Biochemist: How does an antibody grip a largely helical surface where charged side chains lie among hydrophobic ones? Covering a charge costs it contact with water, yet the greasy patches beside it invite burial. The target is 5-carboxymethyl-2-hydroxymuconate isomerase from Shewanella, and the binder is an antibody Fv.

The target sequence: MPHCVIEYSAPLAELIDIPKLVKETHQGAIDSGLFESKAIKIRAHRCDDFLMGTEPDDNFIHIRLSIMPDRSNEQKTVLLERIYANIVALTSDVNSVTIEILDIDSQHYFKALAPS

The starting design: VH: EVQLVQSGAEVKKPGASVKVSCKASGYTFTGHLMHWVRQAPGQGLEWIGYILPETGVTTYRRKFQGRVTMTADTSTSTVYMELSSLRSEDTAVYYCARLLDGTRSGYVLAYWGQGTLVTVSS VL: DVQVTQSPSSLSASVGDRVTITCRSSQSLEQFRFLSSLSWYLHKPGKAPQLLIYEISNRLSGVPDRFSGSGSGTDFTLTISSLQPEDFATYYCQQSVMFLITFGQGTKVEIK

Co-folded model of the target and the binder:
């Protein structure tokens, strides 16, 4: 179920390994122990147009992870910790790194899986 | 009502290991971290780390990495902290502790066990 | 690693005195405002530590009004407005930043 979207400022494509950022974020979610690894879906979006307050040369990474609403605050904190631990070495020079855990509206969530 | 009840005092020789237990009651055991803190004689409080009982995921302070192991038994609502390769400096009172409910941020330790004295002497 | 330093290390006071204890962090809590906190504990020999103040200034339920916490950034203060006989103890500030806990070294409040 977890859906993760990574948004990053376009100059970072030349400064850090974006495919590795995706892999490390995925590994952080795995390391939390909260999810089946097959259920975690991650993608990254390059942001060509962006503003960072008054600092036009600053870069950002924003990670939005949507999960089922049955996790405690402490479980969500461990999730944040494990994601950060996996990405910190890769992202240490990025001006703004933010991670957001969102509960989905589970009553209005649809999923269809291909037969195995 | 949250209660944390720890195992009794231990006397160990240098080089041995000790395993302290913390039995929890009065809350959903698997939904909350369990932290461990110690105090050596004449010293301040020292955070050791935590475990998330549902998953077994742990974080240890770097000083203890490699010597501490935390485990949980969800069937008995009990957390264990094992410290190996004991030295005289490990003589301390060891506490388990649980976070305050409903805080906006950070780790705040509201519920404490009674403490377990571990004495390491030759 | 974050360093947390309390001042003073010890003090002597009489019942009724106003007591101020300071806590300084090597790292500003405002940088991590949703992943950080500062709290204050009371600790007496033979007892478990007791939480007094959480999130800088919130008294835990049952903590007397004479205890107050304040501060921002790197500098924080615990104030006891009128010291009572039961307040002679060691006080710890505790910082939590980025999932780690650091205690100050403690402040022993002794009867004069």
């Amino acid at each position: 179920m977890p859906h993760c979207v990574i948004e990053y400022s376009a100059p970072l494509a030349e400064l850090i390994d974006i495919p590795k950022l995706v892999k490390e974020t995925h590994q952080g979610a795995i390391d939390s122990g909260l999810f089946e690894s097959k259920a975690i879906k991650i993608r990254a979006h390059r942001c060509d147009d962006f503003l960072m307050g008054t600092e036009p040369d600053d870069n950002f990474i924003h990670i939005r992870l949507s999960i089922m609403p049955d996790r405690s605050n402490e479980q969500k904190t461990v999730l944040l910790e494990r994601i950060y631990a996996n990405i910190v070495a890769l992202t240490s020079d990025v001006n703004s790194v933010t991670i957001e855990i969102l509960d989905i509206d589970s009553q209005h969530y649809f999923k269809a899986l291909a037969p195995s | 009502e949250v209660q944390l009840v720890q195992s009794g005092a231990e006397v160990k020789k240098p080089g041995a290991s000790v395993k302290v237990s913390c039995k929890a009651s009065g809350y959903t055991f698997t939904g909350h971290l369990m932290h461990w803190v110690r105090q050596a004689p004449g010293q301040g409080l020292e955070w050791i780390g935590y475990i998330l009982p549902e998953t077994g995921v742990t974080t240890y302070r770097r000083k203890f990495q490699g010597r501490v192991t935390m485990t949980a038994d969800t069937s008995t609502s009990t957390v264990y902290m094992e410290l190996s390769s004991l030295r005289s400096e490990d003589t301390a009172v060891y506490y388990c502790a649980r976070l305050l409910d409903g805080t906006r941020s950070g780790y705040v330790l509201a519920y404490w066990g009674q403490g377990t004295l571990v004495t390491v002497s030759s | 690693d974050v360093q947390v330093t309390q001042s003073p290390s010890s003090l002597s006071a009489s019942v009724g005195d106003r007591v101020t204890i300071t806590c300084r962090s090597s790292q500003s809590l405002e940088q991590f405002r949703f992943l950080s906190s500062l709290s204050w504990y009371l600790h007496k020999p033979g007892k478990a530590p007791q939480l007094l103040i959480y999130e800088i200034s919130n008294r835990l339920s049952g903590v007397p009004d004479r205890f107050s916490g304040s501060g921002s950034g790197t500098d924080f203060t615990l104030t006891i407005s009128s010291l009572q006989p039961e307040d002679f103890a060691t006080y710890y500030c505790q910082q939590s930043v980025m999932f780690l806990i650091t205690f100050g070294q403690g402040t022993k409040v002794e009867i004069k």

Structural biologist: All the structures and binding outcomes here are computed, and none is measured. Residues are numbered sequentially along each chain, not by an antibody convention.

Biochemist: The first candidate has glutamate in place of heavy-chain Thr59, which hydrogen-bonds to target Glu81 and Arg82. What happens?

Structural biologist: It ranks about the same, so threonine stays. Glutamate forms a salt bridge with target Arg82 but gives up the bond to Glu81. The gain and loss may cancel.

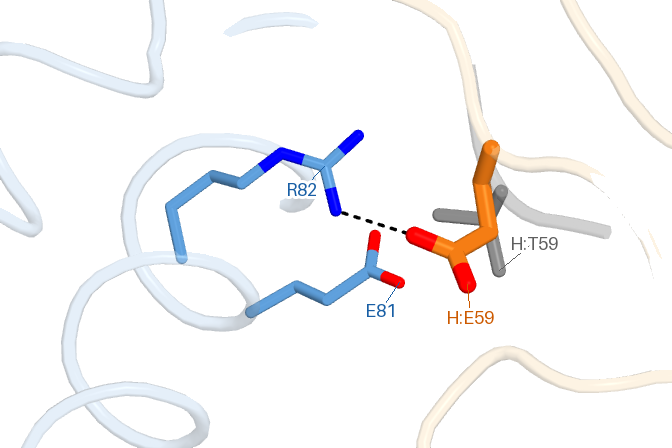
Glutamate in place of heavy-chain Thr59 near target Glu81 and Arg82, with the old side chain gray, the new one orange and target residues blue. Throughout, dashed lines are the polar contacts of just the one model drawn; the text counts only contacts that most of the models share.

Biochemist: What about arginine in place of heavy-chain Leu33? The leucine rests against target Glu74 and Val78, and its backbone hydrogen-bonds to Glu74.

Structural biologist: Predicted affinity is lower, and the change is dropped. No reliable bound structure emerges, so contacts cannot explain it. Arginine may simply be too long here.

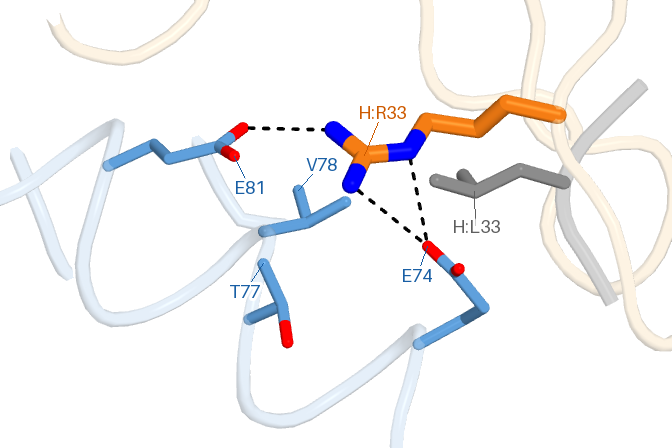
Arginine in place of heavy-chain Leu33, with target Glu74, Thr77, Val78 and Glu81.

Biochemist: And phenylalanine in place of light-chain Leu35, a CDR-L1 residue with no consistent target contact?

Structural biologist: The modelled interaction gets stronger, making this the best design so far. The ring meets target Leu80, and the backbone of heavy-chain Thr30 gains a hydrogen bond to target Gln75. The larger side chain probably covers hydrophobic surface that leucine cannot reach.

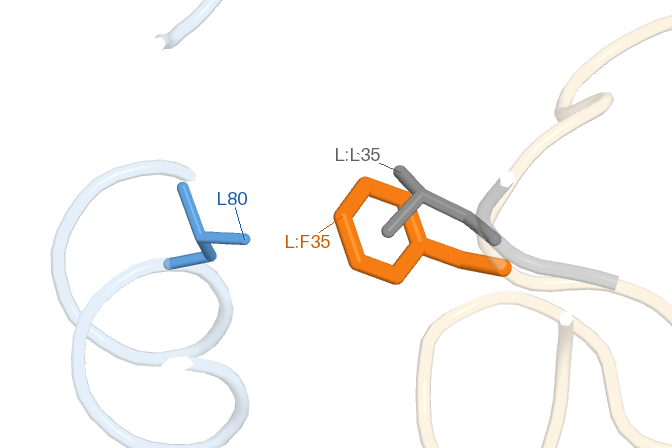
Phenylalanine in place of light-chain Leu35, with target Leu80.

Biochemist: Building on that, how does arginine fare in place of heavy-chain Tyr107, which lies against target Thr77?

Structural biologist: It ranks worse, so tyrosine stays. Arginine hydrogen-bonds to Thr77, but other contacts shift: heavy-chain Glu54 loses its salt bridge to target Arg71, and heavy-chain Leu52 leaves target Val78. In this setting, the new contacts seem not to repay the losses.

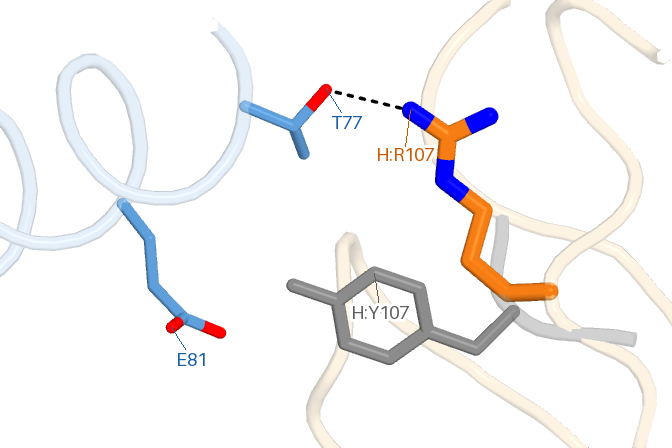
Arginine in place of heavy-chain Tyr107, with target Thr77 and Glu81.

Biochemist: What does aspartate do in place of heavy-chain Gly31, whose backbone hydrogen-bonds to target Ser72?

Structural biologist: That is computed to be favorable and is carried forward. The backbone bond survives, and the residue now also nestles against Ser72. Heavy-chain Glu54 trades its hydrogen bond with target Gln75 for packing. No salt bridge appears for the aspartate, so the benefit may come from added contact with the target loop.

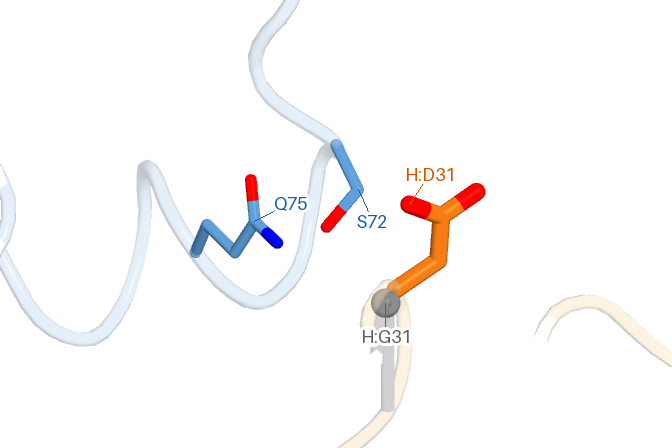
Aspartate in place of heavy-chain Gly31, with target Ser72 and Gln75.

Biochemist: Next is tyrosine in place of light-chain Phe32, which has no stable hold on the target.

Structural biologist: Predicted affinity is essentially unchanged, and phenylalanine remains. Tyrosine makes no lasting contact either, so its hydroxyl apparently finds no partner.

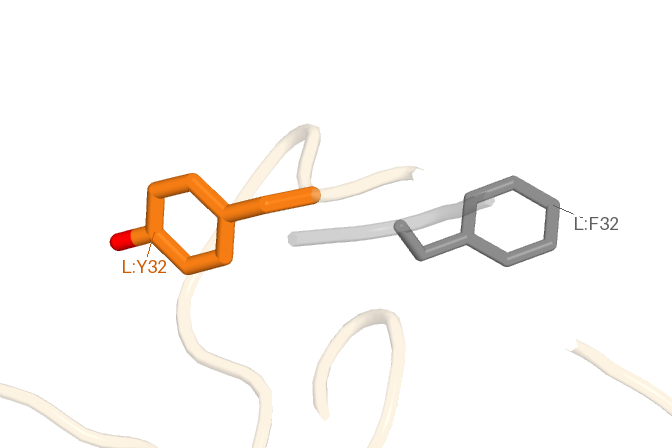
Tyrosine in place of light-chain Phe32, with no target residue near enough to draw.

Biochemist: And leucine in place of light-chain Met98, which leans on target Tyr84?

Structural biologist: The candidate ranks about level with the best design so far, which keeps methionine. Leucine touches the same ring, suggesting that either hydrophobic side chain serves.

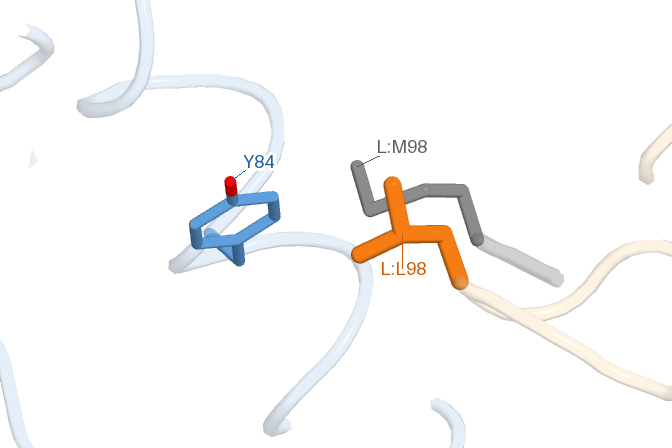
Leucine in place of light-chain Met98, with target Tyr84.

Biochemist: Now two heavy-chain changes come together: threonine in place of Leu33 and arginine in place of Tyr107. At this stage the leucine offers only its backbone bond to target Glu74, while the tyrosine touches target Thr77.

Structural biologist: This candidate is more likely to bind, by the model, and both changes are kept. Threonine retains the backbone bond and adds a side-chain hydrogen bond to Glu74. Arginine now forms a salt bridge with target Glu81, and heavy-chain Tyr50 gains contact with target Val78. Giving these glutamates polar partners plausibly helps. However, arginine alone ranks worse in the earlier design and threonine is never tried alone, so neither can take sole credit.

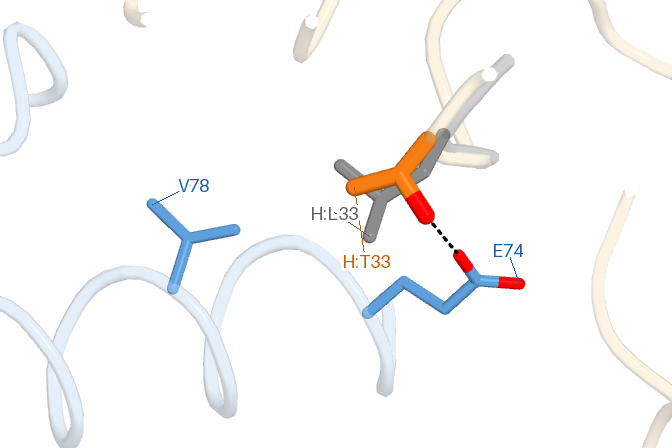
Threonine in place of heavy-chain Leu33, with target Glu74 and Val78.

Biochemist: What about histidine in place of both heavy-chain Leu99 and Arg107? The leucine sits against target Glu74, and the arginine pairs with target Glu81.

Structural biologist: The modelled interaction gets much weaker, and neither change is kept. The antibody cannot be placed with confidence, leaving its contacts unknown. Histidine is mostly uncharged at neutral pH and more polar than leucine, so it might fail in either role.

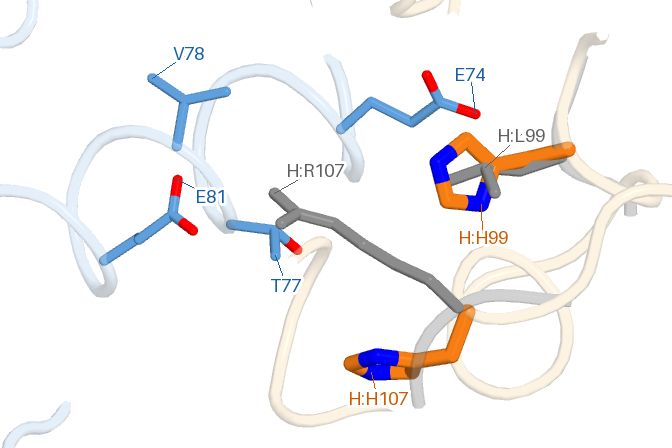
Histidine in place of heavy-chain Leu99 and Arg107, with target Glu74, Thr77, Val78 and Glu81.

Biochemist: Another candidate has serine in place of heavy-chain Thr55 and arginine in place of light-chain Phe99. The threonine hydrogen-bonds to the backbone of target Ser32 and touches Gly33 and Leu34. The phenylalanine lies among target Thr77, Leu80, Glu81 and Tyr84.

Structural biologist: The pair is computed to be unfavorable and is set aside. Serine keeps the hydrogen bond but loses target Leu34. Of the ring's contacts, arginine retains only Glu81, and it brings positive charge near target Arg82. Lost packing and repulsion could both contribute, though the two changes cannot be separated.

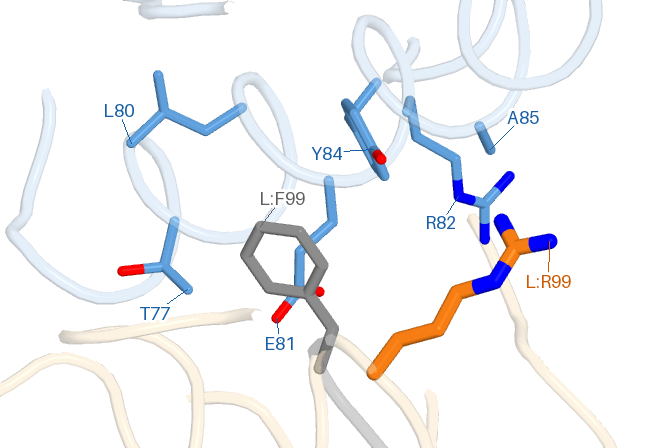
Arginine in place of light-chain Phe99, with target Thr77, Leu80, Glu81, Arg82 and Tyr84.

Biochemist: How about lysine in place of heavy-chain Arg107, the partner of target Glu81, with leucine in place of light-chain Met98, which touches target Tyr84?

Structural biologist: The ranking hardly moves, so the best design so far stands. Lysine preserves the salt bridge, leucine only grazes Tyr84, and light-chain Phe99 loses contact with target Leu80. Either positive side chain seems able to pair with Glu81.

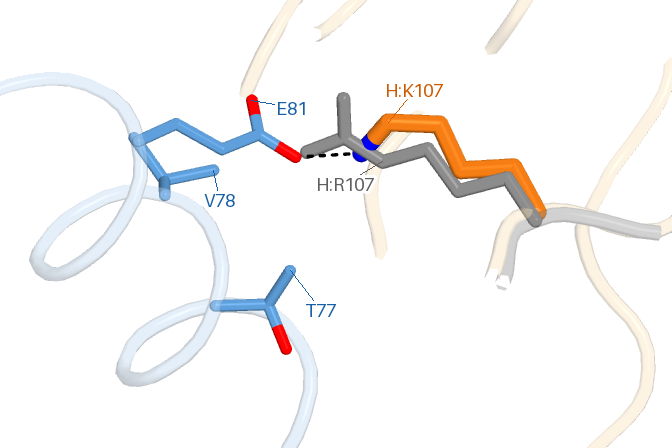
Lysine in place of heavy-chain Arg107, with target Thr77, Val78 and Glu81.

Biochemist: What happens with histidine in place of light-chain Phe99, the ring against target Thr77, Leu80, Glu81 and Tyr84?

Structural biologist: Predicted affinity is far lower, so phenylalanine stays. Histidine touches only Glu81, although light-chain Phe32 now reaches target Tyr84. A smaller, polar ring apparently cannot cover this partly hydrophobic face of the helix.

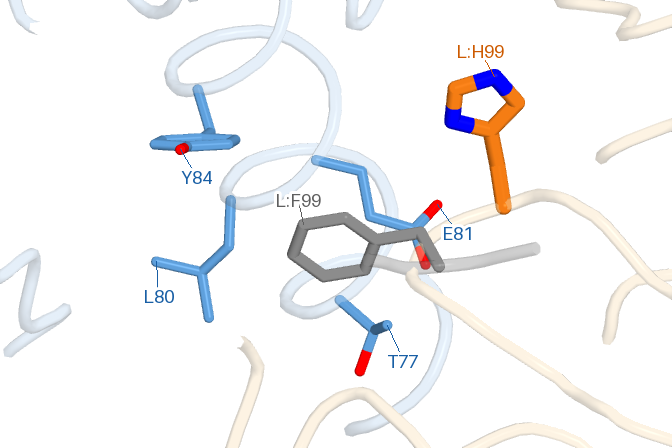
Histidine in place of light-chain Phe99, with target Thr77, Leu80, Glu81 and Tyr84.

Biochemist: And lysine in place of light-chain Phe99, starting from those same contacts, Glu81 included?

Structural biologist: By the model, it is much less likely to bind, and it is dropped. Lysine lies against target Glu81 and makes a backbone hydrogen bond to it, but forms no salt bridge and loses the ring's other contacts. Broad nonpolar coverage seems to matter more here than opposite charge.

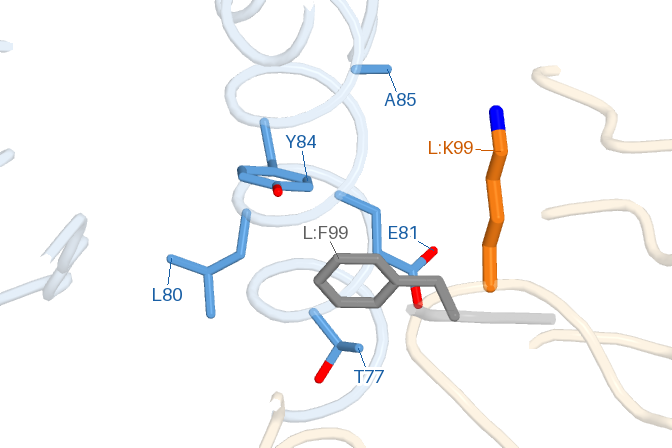
Lysine in place of light-chain Phe99, with target Thr77, Leu80, Glu81 and Tyr84.

Biochemist: What about leucine in place of heavy-chain Tyr50? The tyrosine presses against target Val78 and Glu81 and hydrogen-bonds to the latter.

Structural biologist: It ranks worse, and tyrosine is retained. Leucine makes no persistent target contact, probably because it lacks both the reach and the hydroxyl.

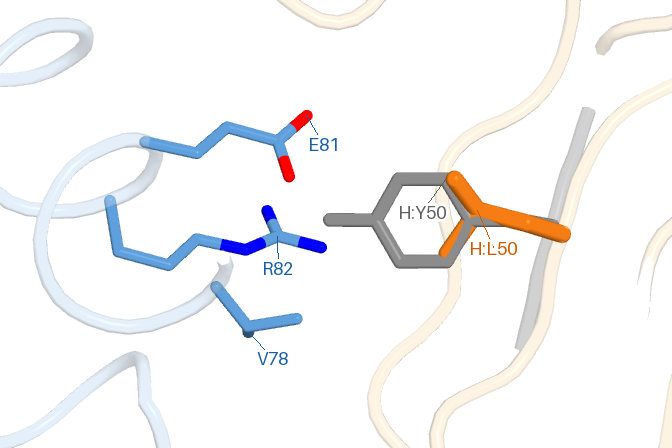
Leucine in place of heavy-chain Tyr50, with target Val78, Glu81 and Arg82.

Biochemist: Which design comes out best overall?

Structural biologist: The one with phenylalanine in place of light-chain Leu35 and, in the heavy chain, aspartate in place of Gly31, threonine in place of Leu33 and arginine in place of Tyr107. It ranks far better than the start, and its interface is predicted with confidence.

Its sequence: VH: EVQLVQSGAEVKKPGASVKVSCKASGYTFTDHTMHWVRQAPGQGLEWIGYILPETGVTTYRRKFQGRVTMTADTSTSTVYMELSSLRSEDTAVYYCARLLDGTRSGRVLAYWGQGTLVTVSS VL: DVQVTQSPSSLSASVGDRVTITCRSSQSLEQFRFFSSLSWYLHKPGKAPQLLIYEISNRLSGVPDRFSGSGSGTDFTLTISSLQPEDFATYYCQQSVMFLITFGQGTKVEIK

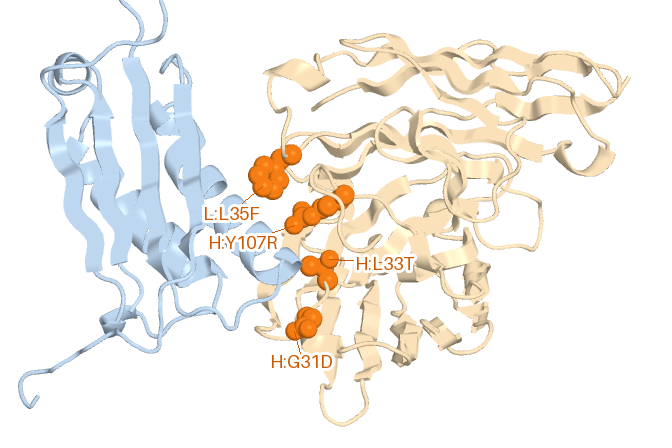
The whole final complex, with the target pale blue, the binder pale orange and side chains that differ from the start as orange spheres.

Biochemist: So what does this target want from a binder?

Structural biologist: The predictions favor large hydrophobic rings at light-chain positions 35 and 99, covering target Thr77 and Leu80, with the latter ring extending to Glu81 and Tyr84. Light-chain position 98 accepts methionine or leucine.

In the heavy chain, they favor tyrosine at position 50 against target Val78 and Glu81, and aspartate over glycine at 31, beside target Ser72. They also favor a combination: a small hydrogen-bond donor at 33 for target Glu74, with a positive side chain at 107 for target Glu81. Heavy-chain His32 and Glu54 engage target Glu74 and Arg71, respectively, though alternatives there are untested.

The predictions argue against polar or positive replacements for light-chain Phe99, arginine at heavy-chain 33, leucine at heavy-chain 50, and paired histidines at heavy-chain 99 and 107. A nearby target glutamate is not enough reason to add positive charge, which appears to suit this site only where it can form a salt bridge while the surrounding packing holds.